Side-chain replacements in a minibinder against a PemK/MazF family toxin

The target was a type II toxin-antitoxin system PemK/MazF family toxin from Lactobacillales.

Target sequence: MTRDVREHSIMIANLAYDEGREFGSKTRPAFVLKYDNEIISYYNITSQFSSKSDYYQSKYFEIKDWAYSGLNKPSWIDTFKIRQVEEEYVVINFVGYLSSQDEARFIDFLTGIK

Starting binder sequence: MRKIKDLSRRDQRELAAKVARGNRGYITDADLREVLRQIAKKDTAEDFFRYLRNTFPKAMTLSAVIDIRILIERLLE

Predicted starting complex, target first:
């Protein structure tokens, strides 16, 4: 089974915010979970960590090697909700992958190891 | 909020099959039966992943974990 090389990557996309059908006005980084049948499943990436409550912060995964991954500032993967968008409604630019260390930490995070 | 143990029997089997795929594409009938038993006891994805991590640690690759999370979210909607 060959997976799309864009899966588990970090992309910059013009993605709608989670509340509407229309395109958002801003590009946003995203962590691509799956690319299947013209549907992209993803988590949002944000730099707005410190303004969140403790509960929401617990769902944010810190990307420690953000520069390696193609990001330009400290960033978190917002795992609160898996989001989906049809490929035809976005323009996507690939920027990188998690470092090996961040990938291992992400697996631990997603499976309940802190 | 719906719990994993409240999934239909069909959906529980689909979830178990996804776990089997993450374990190098093969598990024994006994392993599958035990996964099904555990699914029927779990409330949350976190509880289920704790079980999986403890039971199949080498099968919990990033790809496997992501596939299982996507399926759980779809099934619990």
């Amino acid at each position: 089974m060959t997976r799309d090389v864009r899966e588990h990557s970090i992309m910059i996309a013009n993605l709608a915010y989670d509340e509407g059908r229309e395109f958002g006005s801003k590009t946003r980084p995203a962590f691509v979970l799956k690319y299947d049948n013209e549907i992209i499943s993803y988590y949002n990436i944000t730099s707005q960590f410190s303004s969140k409550s403790d509960y929401y912060q617990s769902k944010y995964f810190e990307i420690k090697d953000w520069a390696y991954s193609g990001l330009n500032k400290p960033s978190w993967i917002d795992t609160f909700k898996i989001r989906q968008v049809e490929e035809e409604y976005v323009v996507i630019n690939f920027v990188g992958y998690l470092s090996s260390q961040d990938e291992a930490r992400f697996i631990d995070f997603l499976t309940g190891i802190k | 909020m719906r719990k994993i143990k409240d999934l239909s029997r069909r959906d529980q089997r689909e979830l178990a099959a996804k776990v089997a795929r993450g374990n190098r594409g093969y598990i024994t009938d006994a392993d599958l039966r035990e996964v099904l038993r555990q699914i029927a006891k779990k409330d949350t994805a976190e509880d289920f992943f704790r079980y999986l991590r403890n039971t199949f640690p080498k099968a919990m690759t990033l790809s496997a974990v992501i596939d299982i999370r996507i399926l759980i979210e779809r099934l619990l909607e």

All structures and binding outcomes described here were computed, not measured.

The first mutant combined M60->I and L62->N. The binder's loop residue M60 had only grazed target I107, whereas L62, on helix 4, had nestled among target H8, E103, F106 and I107. The pair was predicted to destabilize the complex severely and was dropped. N62 retained only I107, and neighboring contacts shifted. A polar amide probably suited this largely nonpolar patch poorly, although that replacement was not tested alone.

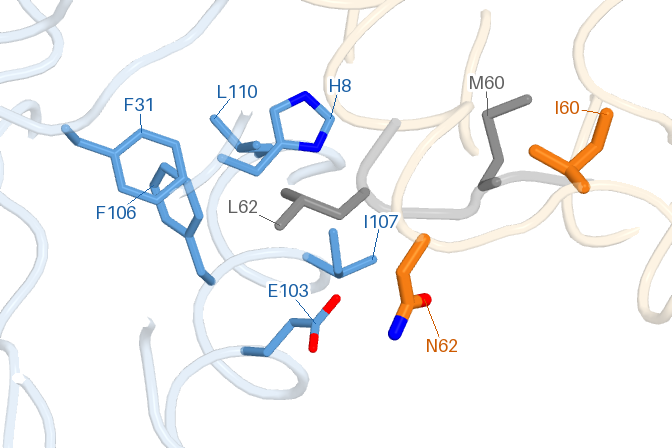
L62->N and M60->I near target H8, E103, F106 and I107, with old side chains gray, new ones orange and target residues blue. The close-ups each come from a single predicted structure, whose polar contacts are dashed; a bond that most other predictions lack is treated as absent in the text.

R69->L and E73->Q both altered helix 4. R69 had hydrogen-bonded to target Y43 and the backbone of L110, also leaning on L110, while E73 had rested against target I82. This mutant scored above the start and became the working design. L69 kept the packing without the hydrogen bonds, and Q73 added a hydrogen bond to the I82 backbone. Either could have helped: leucine matches a nonpolar neighbor, and glutamine, unlike glutamate, can donate a hydrogen bond.

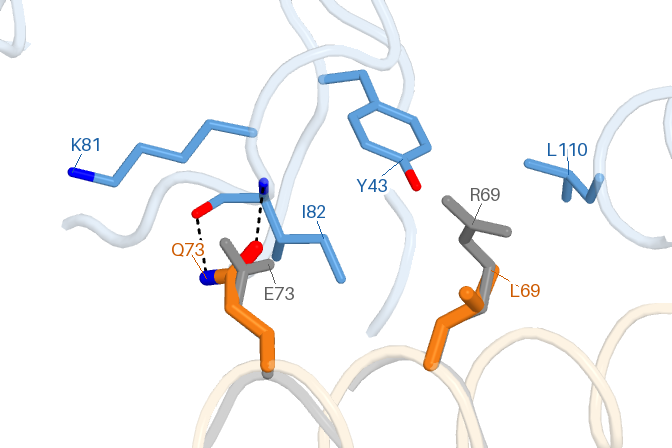
R69->L and E73->Q beside target Y43, K81, I82 and L110.

D67->E lengthened a helix 4 residue that formed a salt bridge with target K34. Predicted binding was essentially unchanged, and aspartate stayed. Glutamate preserved the bridge and also lay against K34, suggesting that the flexible lysine could accommodate either acid.

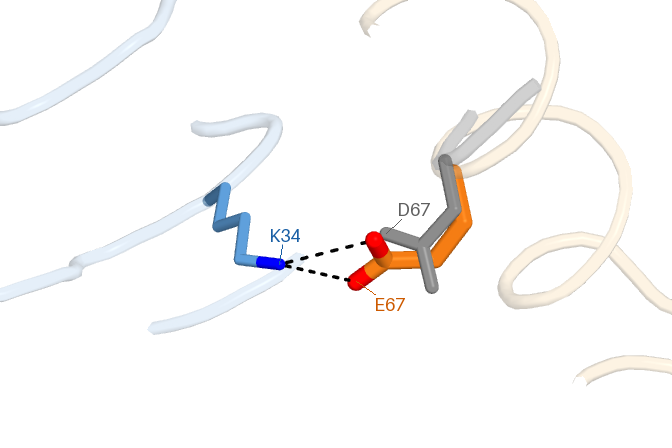
D67->E beside target K34.

On helix 3, F49->H was paired with R50->L. F49 had pressed against target T111, which R50 only brushed. The mutant scored level with the working design and was not kept. H49 still met T111, while L50 skimmed target T111 and I113. One flat ring apparently could stand in for another.

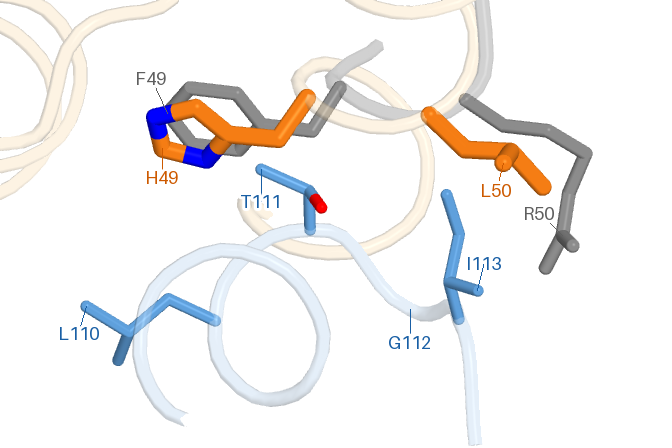
F49->H and R50->L near target L110, T111, G112 and I113.

Another mutant carried R53->V, L62->H and I70->Q. On helix 3, R53 had hydrogen-bonded to target T111 and lain against T111 and I113. On helix 4, L62 had occupied the patch around target F106, and I70 had contacted target K34 and I82. A large predicted loss ruled the combination out. The binder could no longer be placed reliably, so its new contacts were unknown. Making two nonpolar contact residues polar was a plausible cause, but the blame could not be divided.

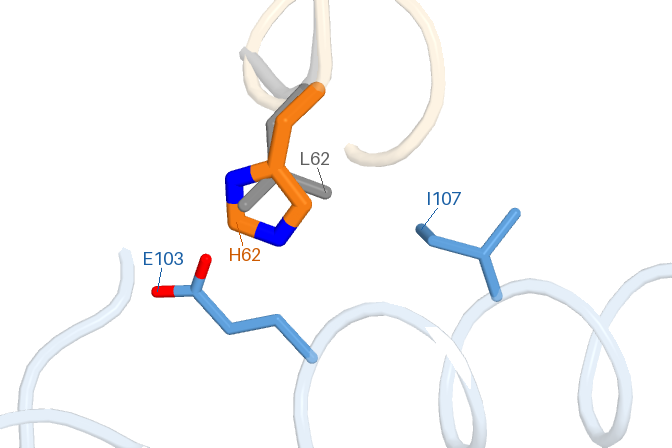
L62->H near target E103 and I107, with the old binder superimposed on the new pose.

L32->I, F49->M and M60->L came together. L32, on helix 2, had made no lasting target contact, F49 had rested on target T111, and M60 had grazed target I107. The mutant was expected to be a stronger binder, and all three replacements were carried forward. I32 remained off the interface, M49 stayed on T111, and L60 lightly touched I107 and T111. Binder R50 gained a backbone-to-backbone hydrogen bond with T111 and a bond to the backbone of target G112, while binder R53 lost one to T111. Flexible methionine may have let helix 3 settle more favorably.

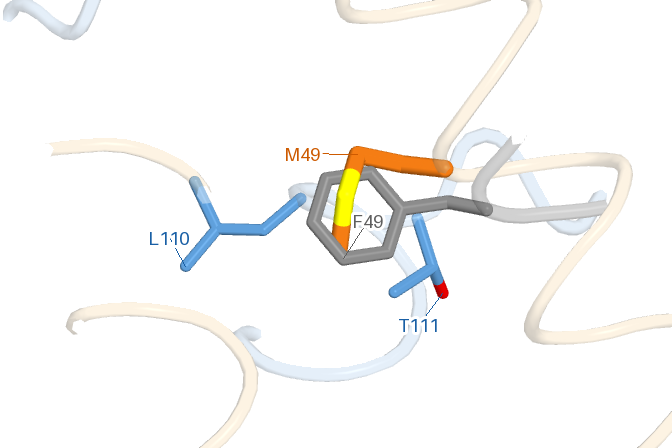
F49->M beside target L110 and T111.

S63->D and L69->F changed helix 4, where S63 had been in marginal contact with target R3 and H8, and L69 had leaned on target L110. The mutant scored far below the working design and was discarded. D63 met target H8 and formed a salt bridge with target K34, but sat near the target's negatively charged E7. F69 remained on L110, and binder I70 lost contact with K34. A short acid held close to this surface, or the bulkier ring, may have disturbed the seating of the helix.

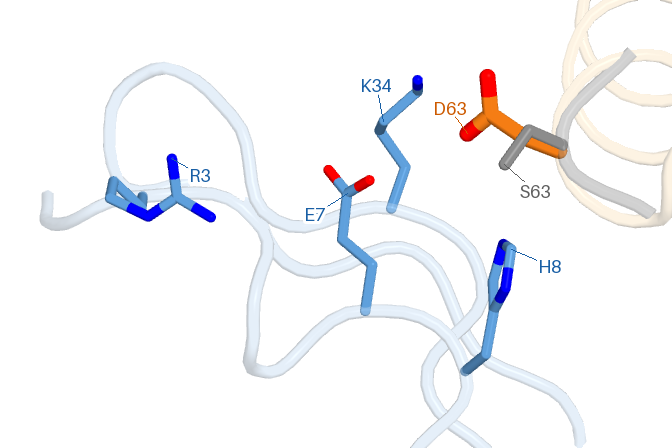
S63->D among target R3, E7, H8 and K34.

E46->Y on helix 3 accompanied V65->L on helix 4. E46 had formed a salt bridge with target K59, and V65 had fitted against target L110 and T111. The result was a predicted loss, and neither was retained. Y46 traded the bridge for packing on target G112 and a hydrogen bond to its backbone, while L65 kept only T111. Leucine may have fitted less well than compact valine, though the tyrosine could also have been responsible.

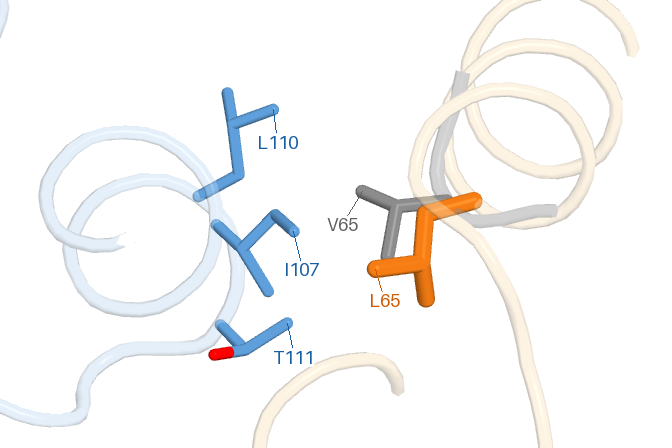
V65->L near target I107, L110 and T111.

L60->M restored the original loop residue where leucine had skimmed target I107 and T111. The reversal was predicted to stabilize the complex and entered the working design. M60 merely brushed I107, and binder R50 lost its bond to target G112, so the contacts did not explain the gain. The result did suggest that the earlier triple mutant had owed its advantage to position 32 or 49.

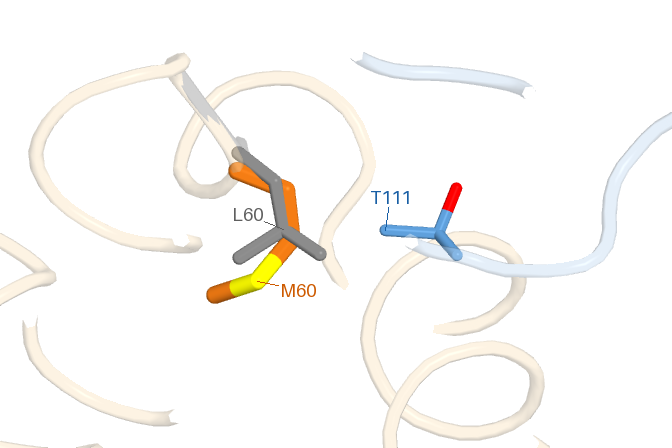
L60->M near target T111.

R53->K was then combined with D67->E. By this stage R53 formed a salt bridge with target D108 and lay along target T111 and I113, while D67 paired with target K34. No appreciable change in binding was predicted, and the working design stood. K53 kept the packing without the bridge, E67 held on to K34, and binder R50 regained its bond to target G112. The bridge to D108 thus seemed dispensable, at least in this combination.

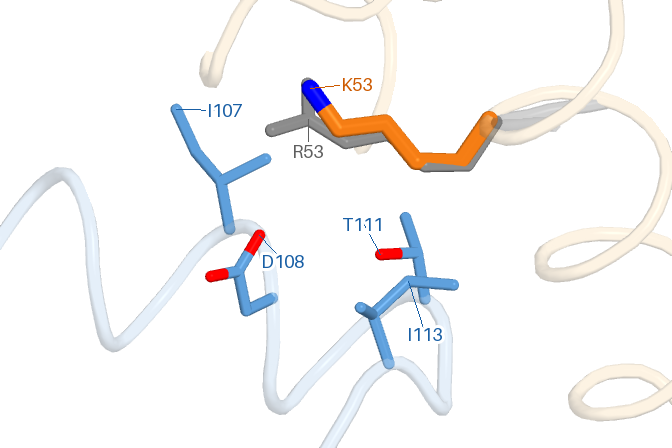
R53->K near target I107, D108, T111 and I113.

T61->Y enlarged a binder loop residue that had scarcely reached target I107. The mutant scored about the same and was set aside. Tyrosine made similarly faint contact, and binder L62 lost its packing against target F106. The added ring apparently found little to engage.

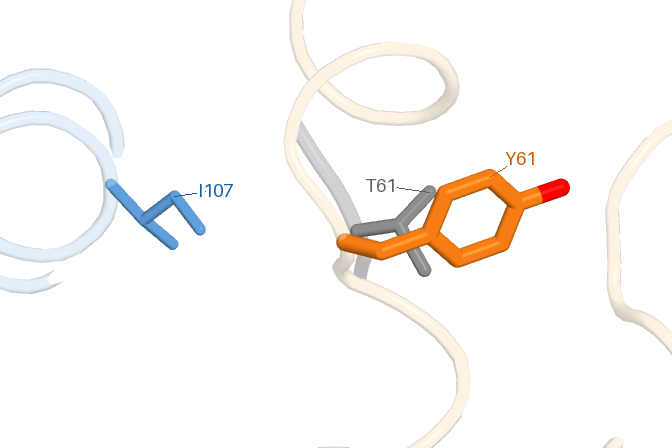
T61->Y beside target I107.

S63->E placed an acid on helix 4 where serine had grazed target R3 and H8. Predicted binding held steady, and serine was retained. E63 lay near target E7, as D63 had. Proximity to that like charge was therefore unlikely to explain the earlier large loss by itself, leaving aspartate's particular geometry or F69 as the likelier cause.

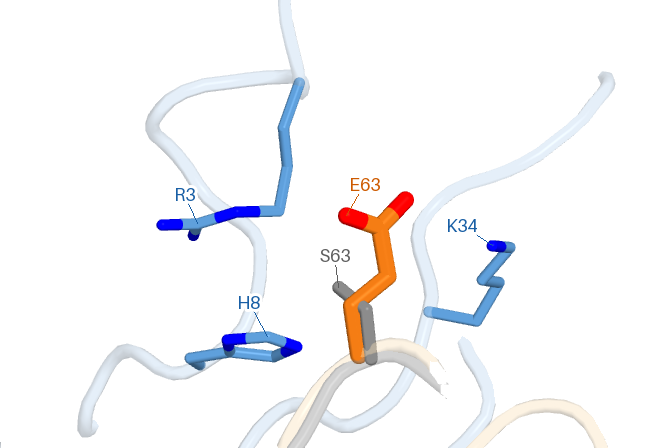
S63->E near target R3, H8 and K34.

E46->Q, M49->F and I68->L were made together. E46 now rested on target G112 and M49 on target T111, while I68, on helix 4, had no persistent target contact. The mutant was expected to be a much weaker binder and was rejected. Q46 and F49 kept the same partners, and L68 stayed off the interface. Binder R53 gained a hydrogen bond to T111, but the backbone bond between binder R50 and T111 disappeared. The rigid ring may have hindered that close approach, although the other replacements could have contributed.

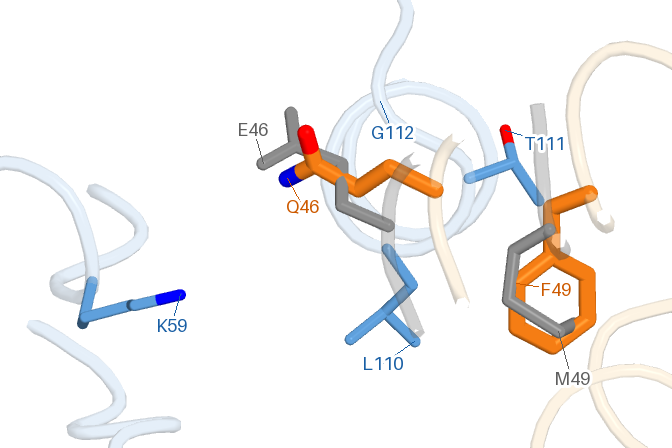
E46->Q and M49->F near target K59, L110, T111 and G112.

R53->Y replaced the arginine that paired with target D108 and lay along target T111 and I113. It scored below the working design, so arginine stayed. Tyrosine preserved the packing but not the salt bridge, and binder E46 lost contact with target G112. Since lysine had also lacked the bridge without evident cost, the likelier problem was the stiff ring or the missing positive charge.

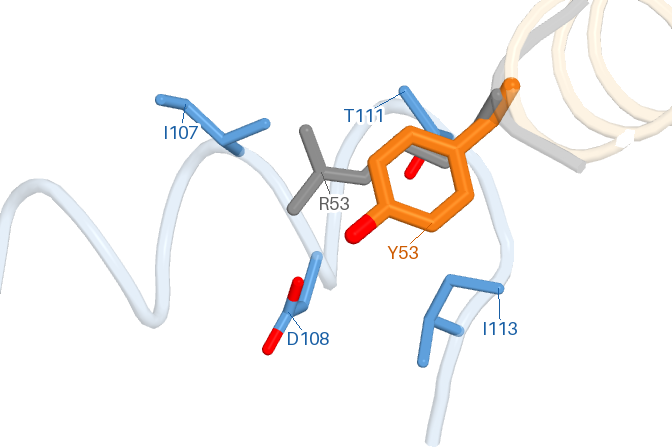
R53->Y near target I107, D108, T111 and I113.

M49->I put a branched side chain where methionine had met target T111. This was predicted to destabilize the complex and was not adopted. I49 still touched T111, but binder R50 again lost its backbone bond to that residue. This single replacement supported the idea that an unbranched, flexible chain let the two backbones meet.

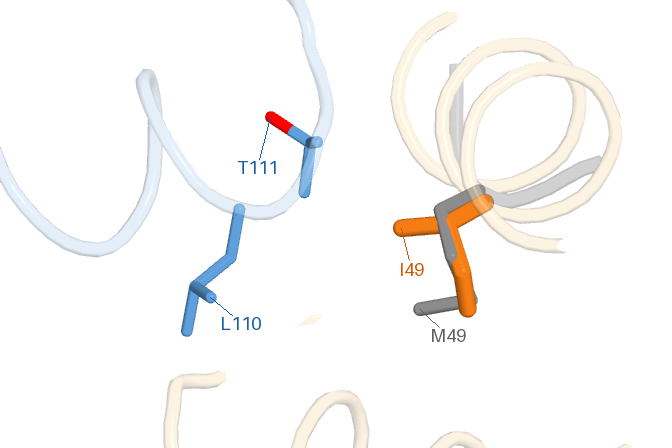
M49->I beside target L110 and T111.

A20->R altered a helix 1 position with no lasting target contact. Neither gain nor loss was predicted, and alanine remained. Arginine found no partner either, presumably because the site lay too far from the target.

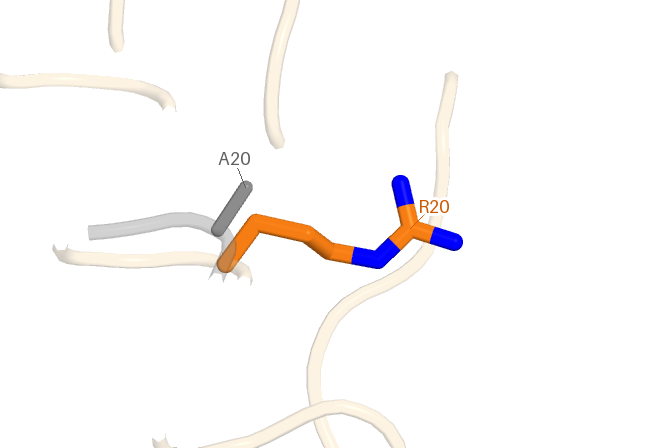
A20->R, with no target residue close enough to be drawn.

The best design overall carried L32->I, F49->M, R69->L and E73->Q, with the original M60 restored. It scored far above the start, and its interface was modelled with confidence.

Final binder sequence: MRKIKDLSRRDQRELAAKVARGNRGYITDADIREVLRQIAKKDTAEDFMRYLRNTFPKAMTLSAVIDILILIQRLLE

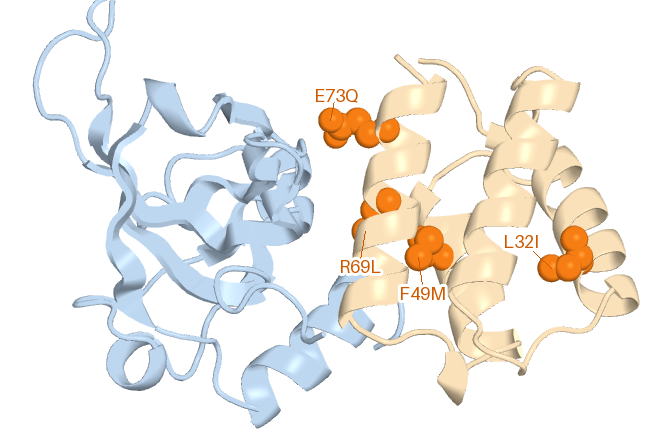
The whole final complex, with the target pale blue, the binder pale orange and side chains that differ from the start as orange spheres.

Taken together, the predictions favored a mostly aliphatic face on binder helix 4: L62 in the patch formed by target H8, E103, F106 and I107, V65 and L69 against target L110, I66 against target H8 and L33, and I70 against target K34 and I82. An acid of either length at binder position 67 paired with K34, and Q73, favored jointly with L69, bonded to the I82 backbone. On helix 3, they favored methionine at 49, which accompanied a backbone bond from R50 to target T111, and a long, positively charged side chain at 53.

The predictions argued against isoleucine at binder position 49, tyrosine at 53 and leucine at 60. Polar residues at 62 and 70, larger ones at 65 and 69 than valine and leucine, aspartate at 63 and loss of glutamate at 46 appeared only in unfavorable combinations, making them less certain warnings. The replacements tried at 20 and 61, away from the interface or at its fringe, brought no predicted benefit.